An exposed β-strand edge poses two chemical problems at once: its backbone needs hydrogen-bond partners, and the mixed greasy and charged surface beside it needs matching side chains. Such a site lies on the target here, a possible transcriptional activator from Yoonia, perhaps represented by just one domain. The binder is a 64-residue miniprotein. All structures shown are models, and every effect on binding is a prediction drawn from them, not a measurement.

Target sequence: MFQTYPKAWLDYYSGNGLIMSDPMVAWGFENAGIARWSELDDPAGVMHKAAEFGLAHGVVIVALSNDDRSICGFAKNTAEFTDTEIDELAENVAALHALTADLLRLDPETVAQLRKMSIMVTHPGS

Starting binder: QNNSEDDRVALFIRAREEDGKRRMPAVLIYKENGEVVAEPSFTKEKIELTPEQEEVLKNMLGLR

Modelled complex:
């Protein structure tokens, strides 16, 4: 019996461009705070597919400051994230958001790679 | 206590507006051999993390 294949799931996710259909991502652009997967519609079946890889539970956590937004989606195998686990994740999301505020100090090649990612998921010049 | 031995993955998107355009760099984060690894969602090249970023990501994935 297969328990969990987290790397294989991520390879499938990236290889099939599921970020474009992921309900955590859609929610994260419209909201701040926390939502469990059970609170989200999944019309493209992204969460259902994650469960086939053993990742049946998840939560999205969003940190927002000024016009900067960090959207962190988490998935795991064992059980729903507890309230204590979510509180800890939220503190870590806020910390990561602060630690990544200085993206403009990245070397030009890294910035160019990040911009290519953005162009693939957003409309330029909107 | 609640540091269960689960398998976790994370998606991290840092979205901001730059020159009238929205940017959403996206990074996939997983555990490999007891260490945290971060990869852009469209390549397989691992991202270099600062020690502080690595520590936060370890905590997020339950590595302590």

The binder's first strand pairs with the target's backbone from Arg69 to Ala75, while its helix lies against target Leu89, Val93, Leu96 and Leu99. Every replacement is in the binder. Each mutant is built on and compared with the working design, the best so far, which changes only when a mutant improves on it.

What does Phe12His/Ile13Leu/Ile29Glu do?

Prediction: It is expected to reduce affinity greatly. In the first strand, Phe12 rests on target Cys72 and Leu96, and Ile13 on target Ile19, Val25 and Ile71; Ile29, in the second strand, only grazes the target. The mutant has no reliable bound model. Adding polarity to this greasy region may be responsible, but the three replacements cannot be separated.

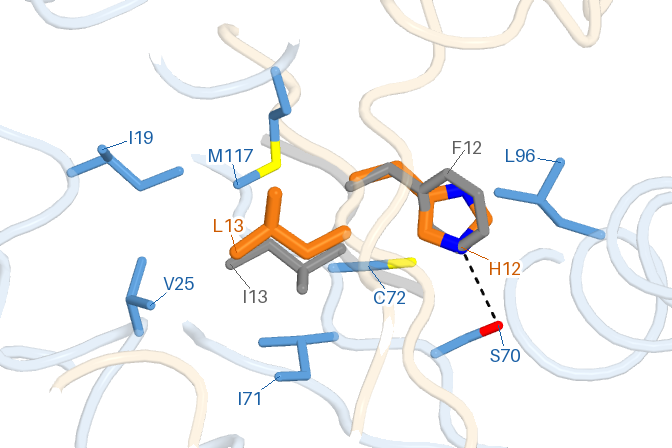
Phe12His/Ile13Leu near target Ile19, Val25, Cys72 and Leu96, with old side chains gray, new ones orange and target residues blue. Each close-up shows one of several predicted models, with close polar atoms joined by dashes; a bond that most other predictions lack is treated as absent in the text.

What happens with Tyr30Asp?

Prediction: This is a far poorer predicted binder. The second-strand tyrosine lies against target Lys7 and Leu10, and with aspartate no dependable complex emerges. A short, charged side chain probably cannot replace the ring's nonpolar cover, even with a lysine nearby.

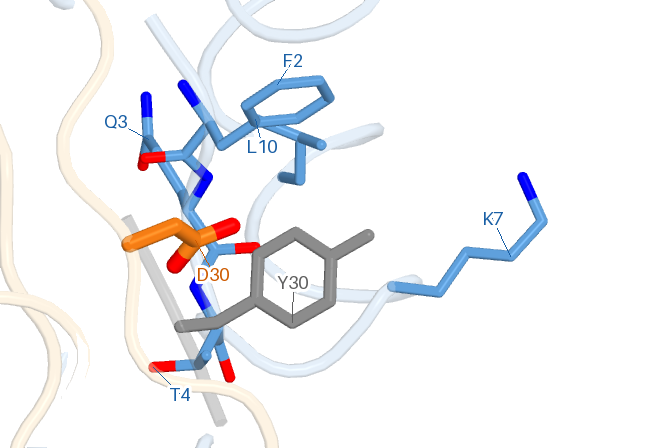
Tyr30Asp beside target Lys7 and Leu10.

How does Pro25Val/Ser41Tyr fare?

Prediction: It is expected to be a stronger binder, and becomes the working design. In the second strand, Val25 trades proline's contacts with target Leu114 and Met117 for Leu103 and Leu104. Loop residue Ser41 hardly reaches the target, whereas Tyr41 lies against its Tyr13, Ser14 and Ile19 and hydrogen-bonds to its Leu18 backbone. Tyrosine's reach and valine's suitability for strands could both contribute.

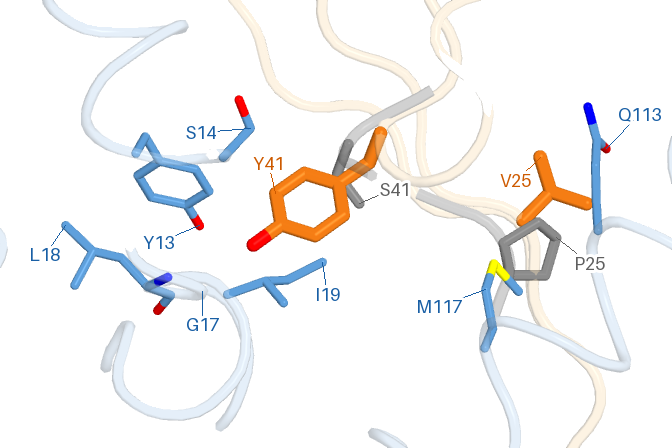
Pro25Val/Ser41Tyr with target Tyr13, Ser14, Leu18, Ile19 and Met117.

What follows from Arg14Trp/Met24Leu?

Prediction: The pair is expected to reduce affinity. First-strand Arg14 forms a salt bridge with target Asp68 and hydrogen bonds with target His97 and Thr100. Tryptophan still fills space there but makes none of these bonds, and the binder shifts. Second-strand Leu24 keeps methionine's contact with target Phe29 and adds Val121, so the lost polar network seems the likelier cause.

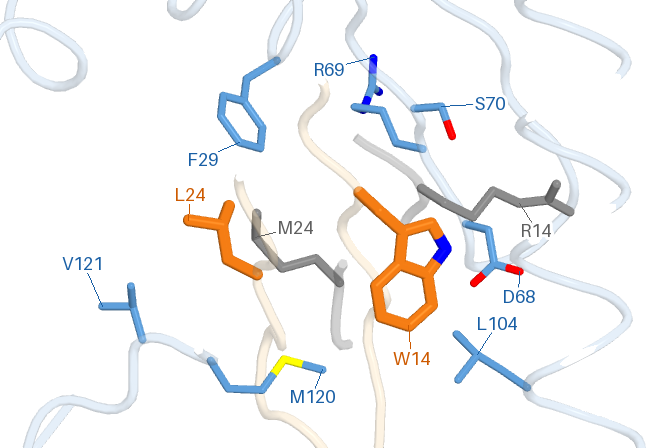
Arg14Trp/Met24Leu with target Phe29, Asp68, Leu104 and Val121.

What is the effect of Arg8Gln/Pro40Ala/Gln53Glu?

Prediction: A weaker binder is expected. Neutral Gln8 gives up the first-strand arginine's salt bridge with target Glu85 and most of its contact with Phe81. In the helix, Glu53 exchanges a hydrogen bond to the target's Leu99 backbone for a salt bridge with its Arg105, while position 40 makes no lasting contact either way. The binder shifts, and the new ion pair apparently fails to offset the losses.

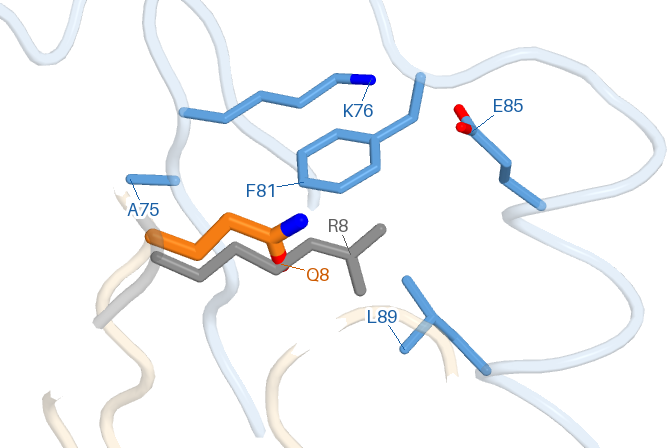
Arg8Gln near target Lys76, Phe81 and Glu85.

What about Glu52Asp?

Prediction: Affinity is expected to stay about the same, so the replacement is not kept. Both acids touch target Leu99 from the binder's helix, suggesting that this contact can spare a methylene group.

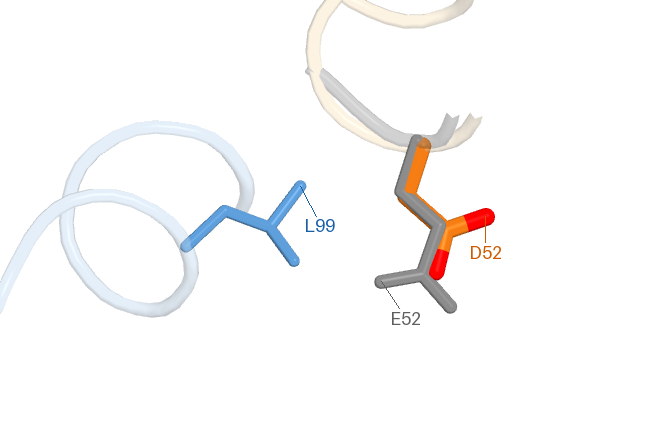
Glu52Asp beside target Leu99.

How does Val9Tyr/Arg14Thr compare?

Prediction: It is a much poorer predicted binder. First-strand Tyr9 keeps valine's backbone bond to target Ala75 and adds a hydrogen bond to target Trp9. Short, uncharged Thr14, however, loses the bonds to target Asp68, His97 and Thr100. That loss echoes the tryptophan mutant, though the bulk of Tyr9 may also cost something.

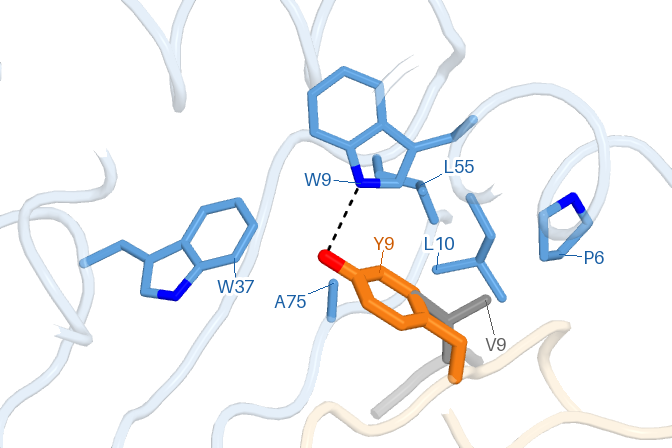
Val9Tyr among target Pro6, Trp9, Leu10, Leu55 and Ala75.

What comes of Asp6Asn/Leu11Pro/Glu52Leu?

Prediction: A large drop in affinity is expected. Loop residue Asn6 loses aspartate's salt bridge to target Lys76, while Leu52 still touches target Leu99. Pro11 retains a backbone bond to target Gly73 but loses leucine's contacts with target Tyr13 and Ile19, and the binder shifts. Proline lacks an amide hydrogen and distorts strands, making it a plausible, unproven cause.

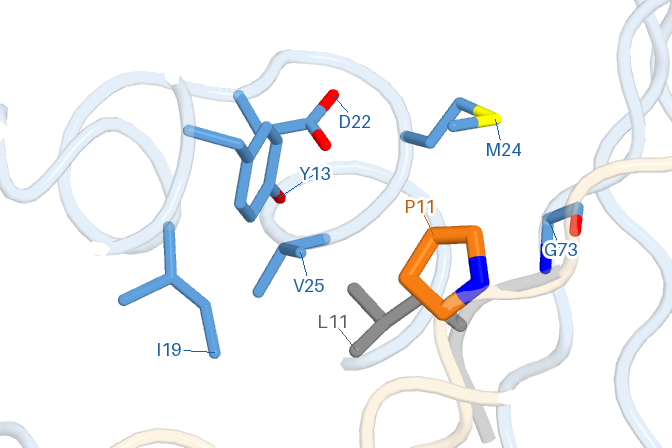
Leu11Pro near target Tyr13, Ile19 and Gly73.

What does Val9Leu/Thr43His change?

Prediction: Expected affinity is essentially unchanged. Leu9 retains valine's contacts with target Pro6 and Leu10 and extends to Trp9, Leu55 and Ala75. Loop residue His43 reaches target Val111, where threonine had no regular partner. The extra contact brings no evident gain, and neither replacement is kept.

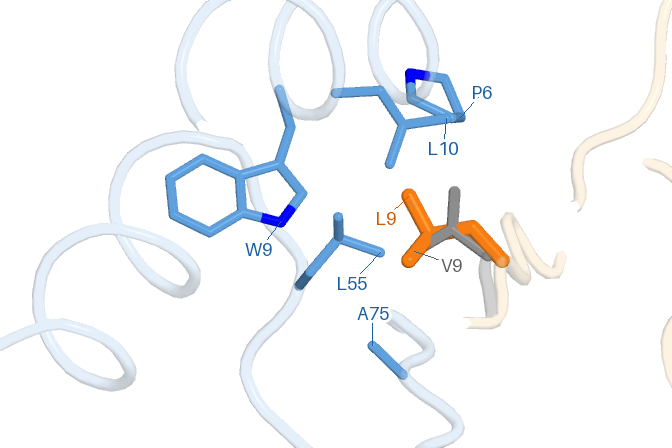
Val9Leu with target Pro6, Trp9, Leu10 and Leu55.

How does the binder respond to Asp7Gly/Gln53Ile?

Prediction: It is a comparable predicted binder, and the working design stands. Gly7 loses the loop's hydrogen bonds with target Asn77, but binder Asp6 picks up a backbone bond there while releasing target Lys76. Ile53 swaps a hydrogen bond for nonpolar contact with target Leu99. These exchanges may roughly cancel.

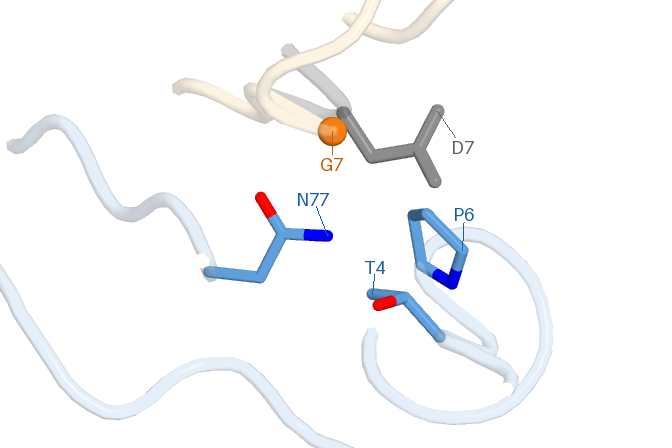
Asp7Gly near target Thr4, Pro6 and Asn77.

What results from Arg14Lys/Tyr30Trp/Gln53Ile?

Prediction: This combination is expected to enhance affinity, and all three replacements are carried forward. Lys14 preserves the salt bridge to target Asp68 and hydrogen-bonds with target Ser70, His97 and Thr100, so a long, positive side chain seems to suit this spot. Trp30 covers target Lys7 and Leu10 as tyrosine did, and Ile53 rests on target Leu99. No single replacement can be credited.

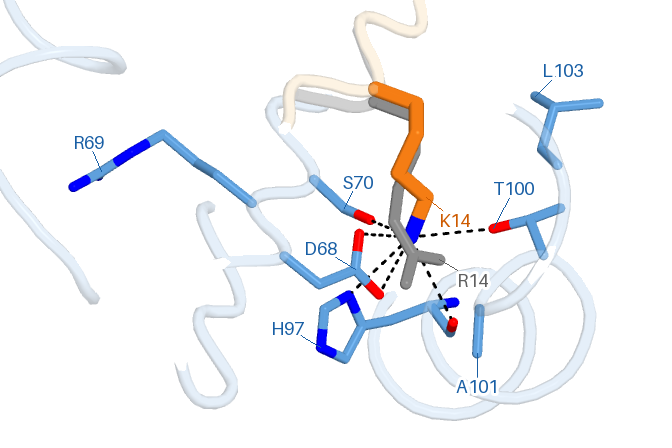
Arg14Lys with target Asp68, Ser70, His97 and Thr100.

What is expected of Asp7Gly/Glu18Val?

Prediction: Binding should be about as strong as before, so neither is adopted. Gly7 again loses the bonds to target Asn77, and position 18, at the far end of the first strand, goes from brushing target Arg105 to no lasting contact. Binder Asp6 loses its salt bridge as binder Arg16 gains one with target Asp68, perhaps in compensation.

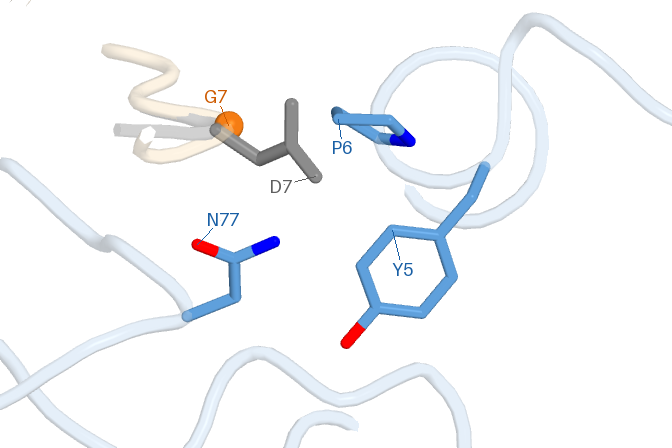
Asp7Gly beside target Pro6 and Asn77.

And Gln1Asn/Leu57Phe?

Prediction: No appreciable change in affinity is expected, and the pair is set aside. Position 1 has no settled contact in either form. In the helix, Phe57 meets target Leu96 as leucine did, while binder Val56 loses touch with it, so the ring may simply redistribute contact.

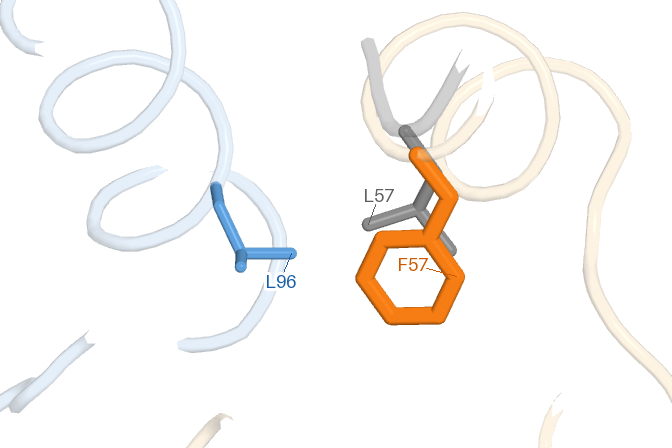
Leu57Phe against target Leu96.

Where does Asp7Glu/Leu11Trp lead?

Prediction: It yields a similar predicted binder and is not kept. Glu7 maintains the bonds to target Asn77. Trp11 preserves the backbone pairing with target Gly73, spreads across target Trp9, Leu10, Met24 and Phe74, and hydrogen-bonds to target Tyr13. Binder Arg8 meanwhile loses contact with target Lys76 and Phe81. There is apparently room for a large ring, but no net reward.

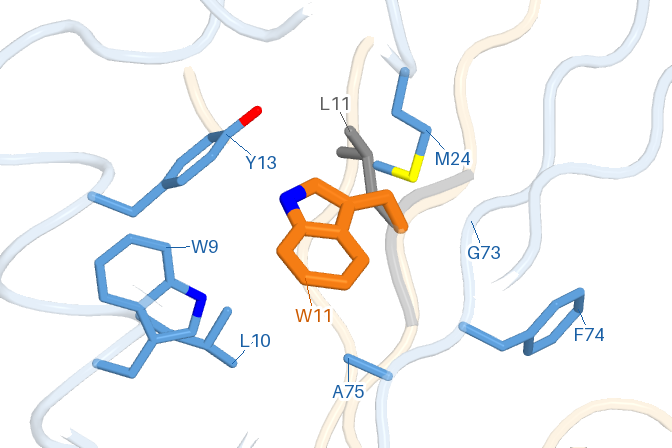
Leu11Trp among target Trp9, Leu10, Tyr13, Met24 and Phe74.

What does Val9Ser/Glu17Met bring?

Prediction: Expected affinity holds level, leaving the working design as it is. Ser9 loses valine's contacts with target Pro6 and Leu55 but still touches Leu10 and pairs with Ala75. First-strand Met17, like glutamate, only skims target Asp67. Position 9 appears to tolerate a small polar side chain.

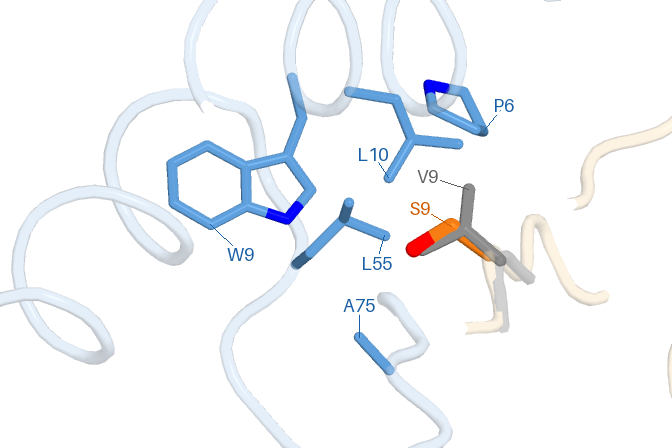
Val9Ser near target Pro6, Leu10, Leu55 and Ala75.

How does Pro40Ser turn out?

Prediction: It is a better predicted binder and becomes the working design. Neither residue at this third-strand position holds a contact with the target, but neighboring binder Tyr41 gains a hydrogen bond to the target's Ile19 backbone. Serine may let the loop settle more favorably. Alanine here belonged to a poorer mutant, albeit with other replacements, so removing proline may not be the whole explanation.

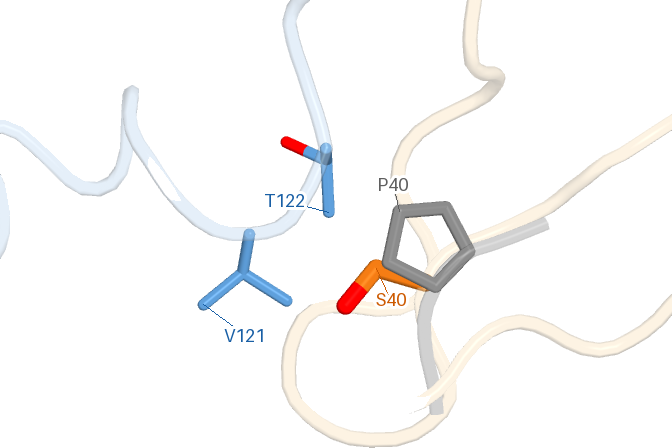
Pro40Ser with target Val121 and Thr122.

What happens with Phe12Trp?

Prediction: It is expected to bind about equally well and is not adopted. Tryptophan keeps the contacts with target Cys72, Leu96 and Thr100 but loses Ser70, while binder Lys14 gains a bond to the target's Thr100 backbone. Either large, mostly nonpolar ring seems adequate.

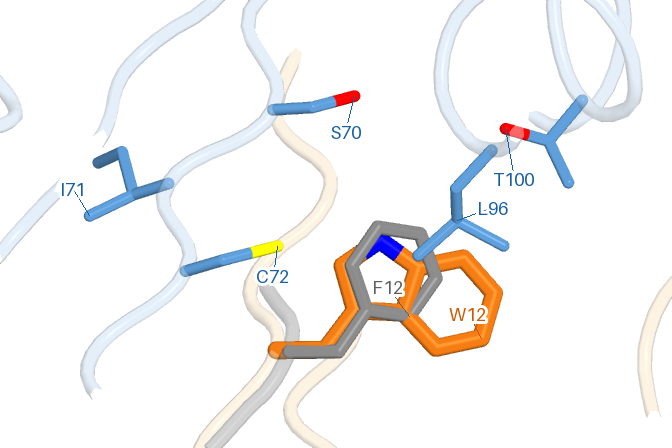
Phe12Trp with target Ser70, Cys72, Leu96 and Thr100.

What difference does Ala26Leu make?

Prediction: Little or none is expected for affinity, so alanine stays. Second-strand Leu26 rests on target Ile19, which alanine only brushes, but binder Ile13 loses its own contact with that residue. One hydrophobic partner may merely be displacing another.

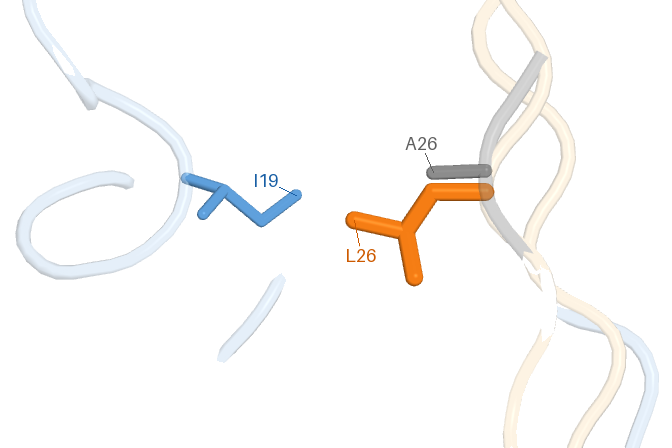
Ala26Leu beside target Ile19.

The best design overall is the Pro40Ser mutant, which carries Arg14Lys/Pro25Val/Tyr30Trp/Pro40Ser/Ser41Tyr/Gln53Ile relative to the start. It is expected to be a far stronger binder than the starting design, and its interface is modeled with confidence.

Final binder: QNNSEDDRVALFIKAREEDGKRRMVAVLIWKENGEVVAESYFTKEKIELTPEIEEVLKNMLGLR

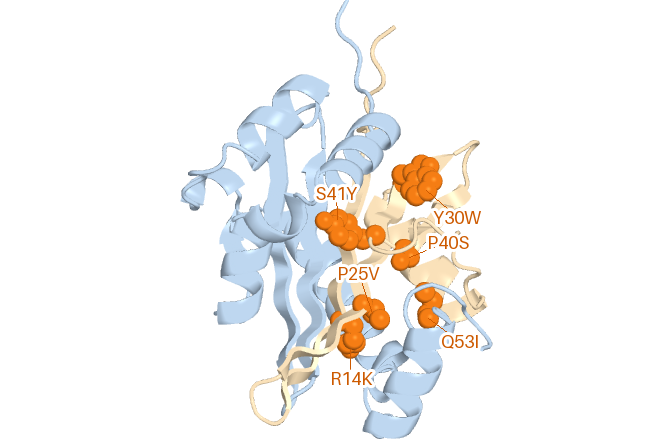
The whole final complex, with the target pale blue, the binder pale orange and side chains that differ from the start as orange spheres.

The predictions favor a binder whose strand pairs with target Arg69, Ile71, Gly73 and Ala75, with nonpolar Phe12 and Ile13 covering the surface on either side. They favor positive charges near both ends: Arg8 facing target Glu85, and lysine or arginine at position 14 reaching target Asp68, His97 and Thr100.

Around that strand, the favored design places an aromatic ring at position 30 over target Lys7 and Leu10, Val25 against target Leu103, and Ser40 beside Tyr41, whose ring and hydroxyl suit the target's stretch from Tyr13 to Ile19. Hydrophobic binder residues Ile53, Val56, Leu57 and Met60 cover the target helix from Leu89 to Leu99.

The clearest thing to avoid is aspartate at position 30. Losing the positive charge at 8 or 14, proline at 11, and Phe12His/Ile13Leu/Ile29Glu also look unfavorable, though those changes are tested only in combination. Extra bulk at binder positions 9, 11, 12, 26 and 57 brings no predicted gain in these mutants.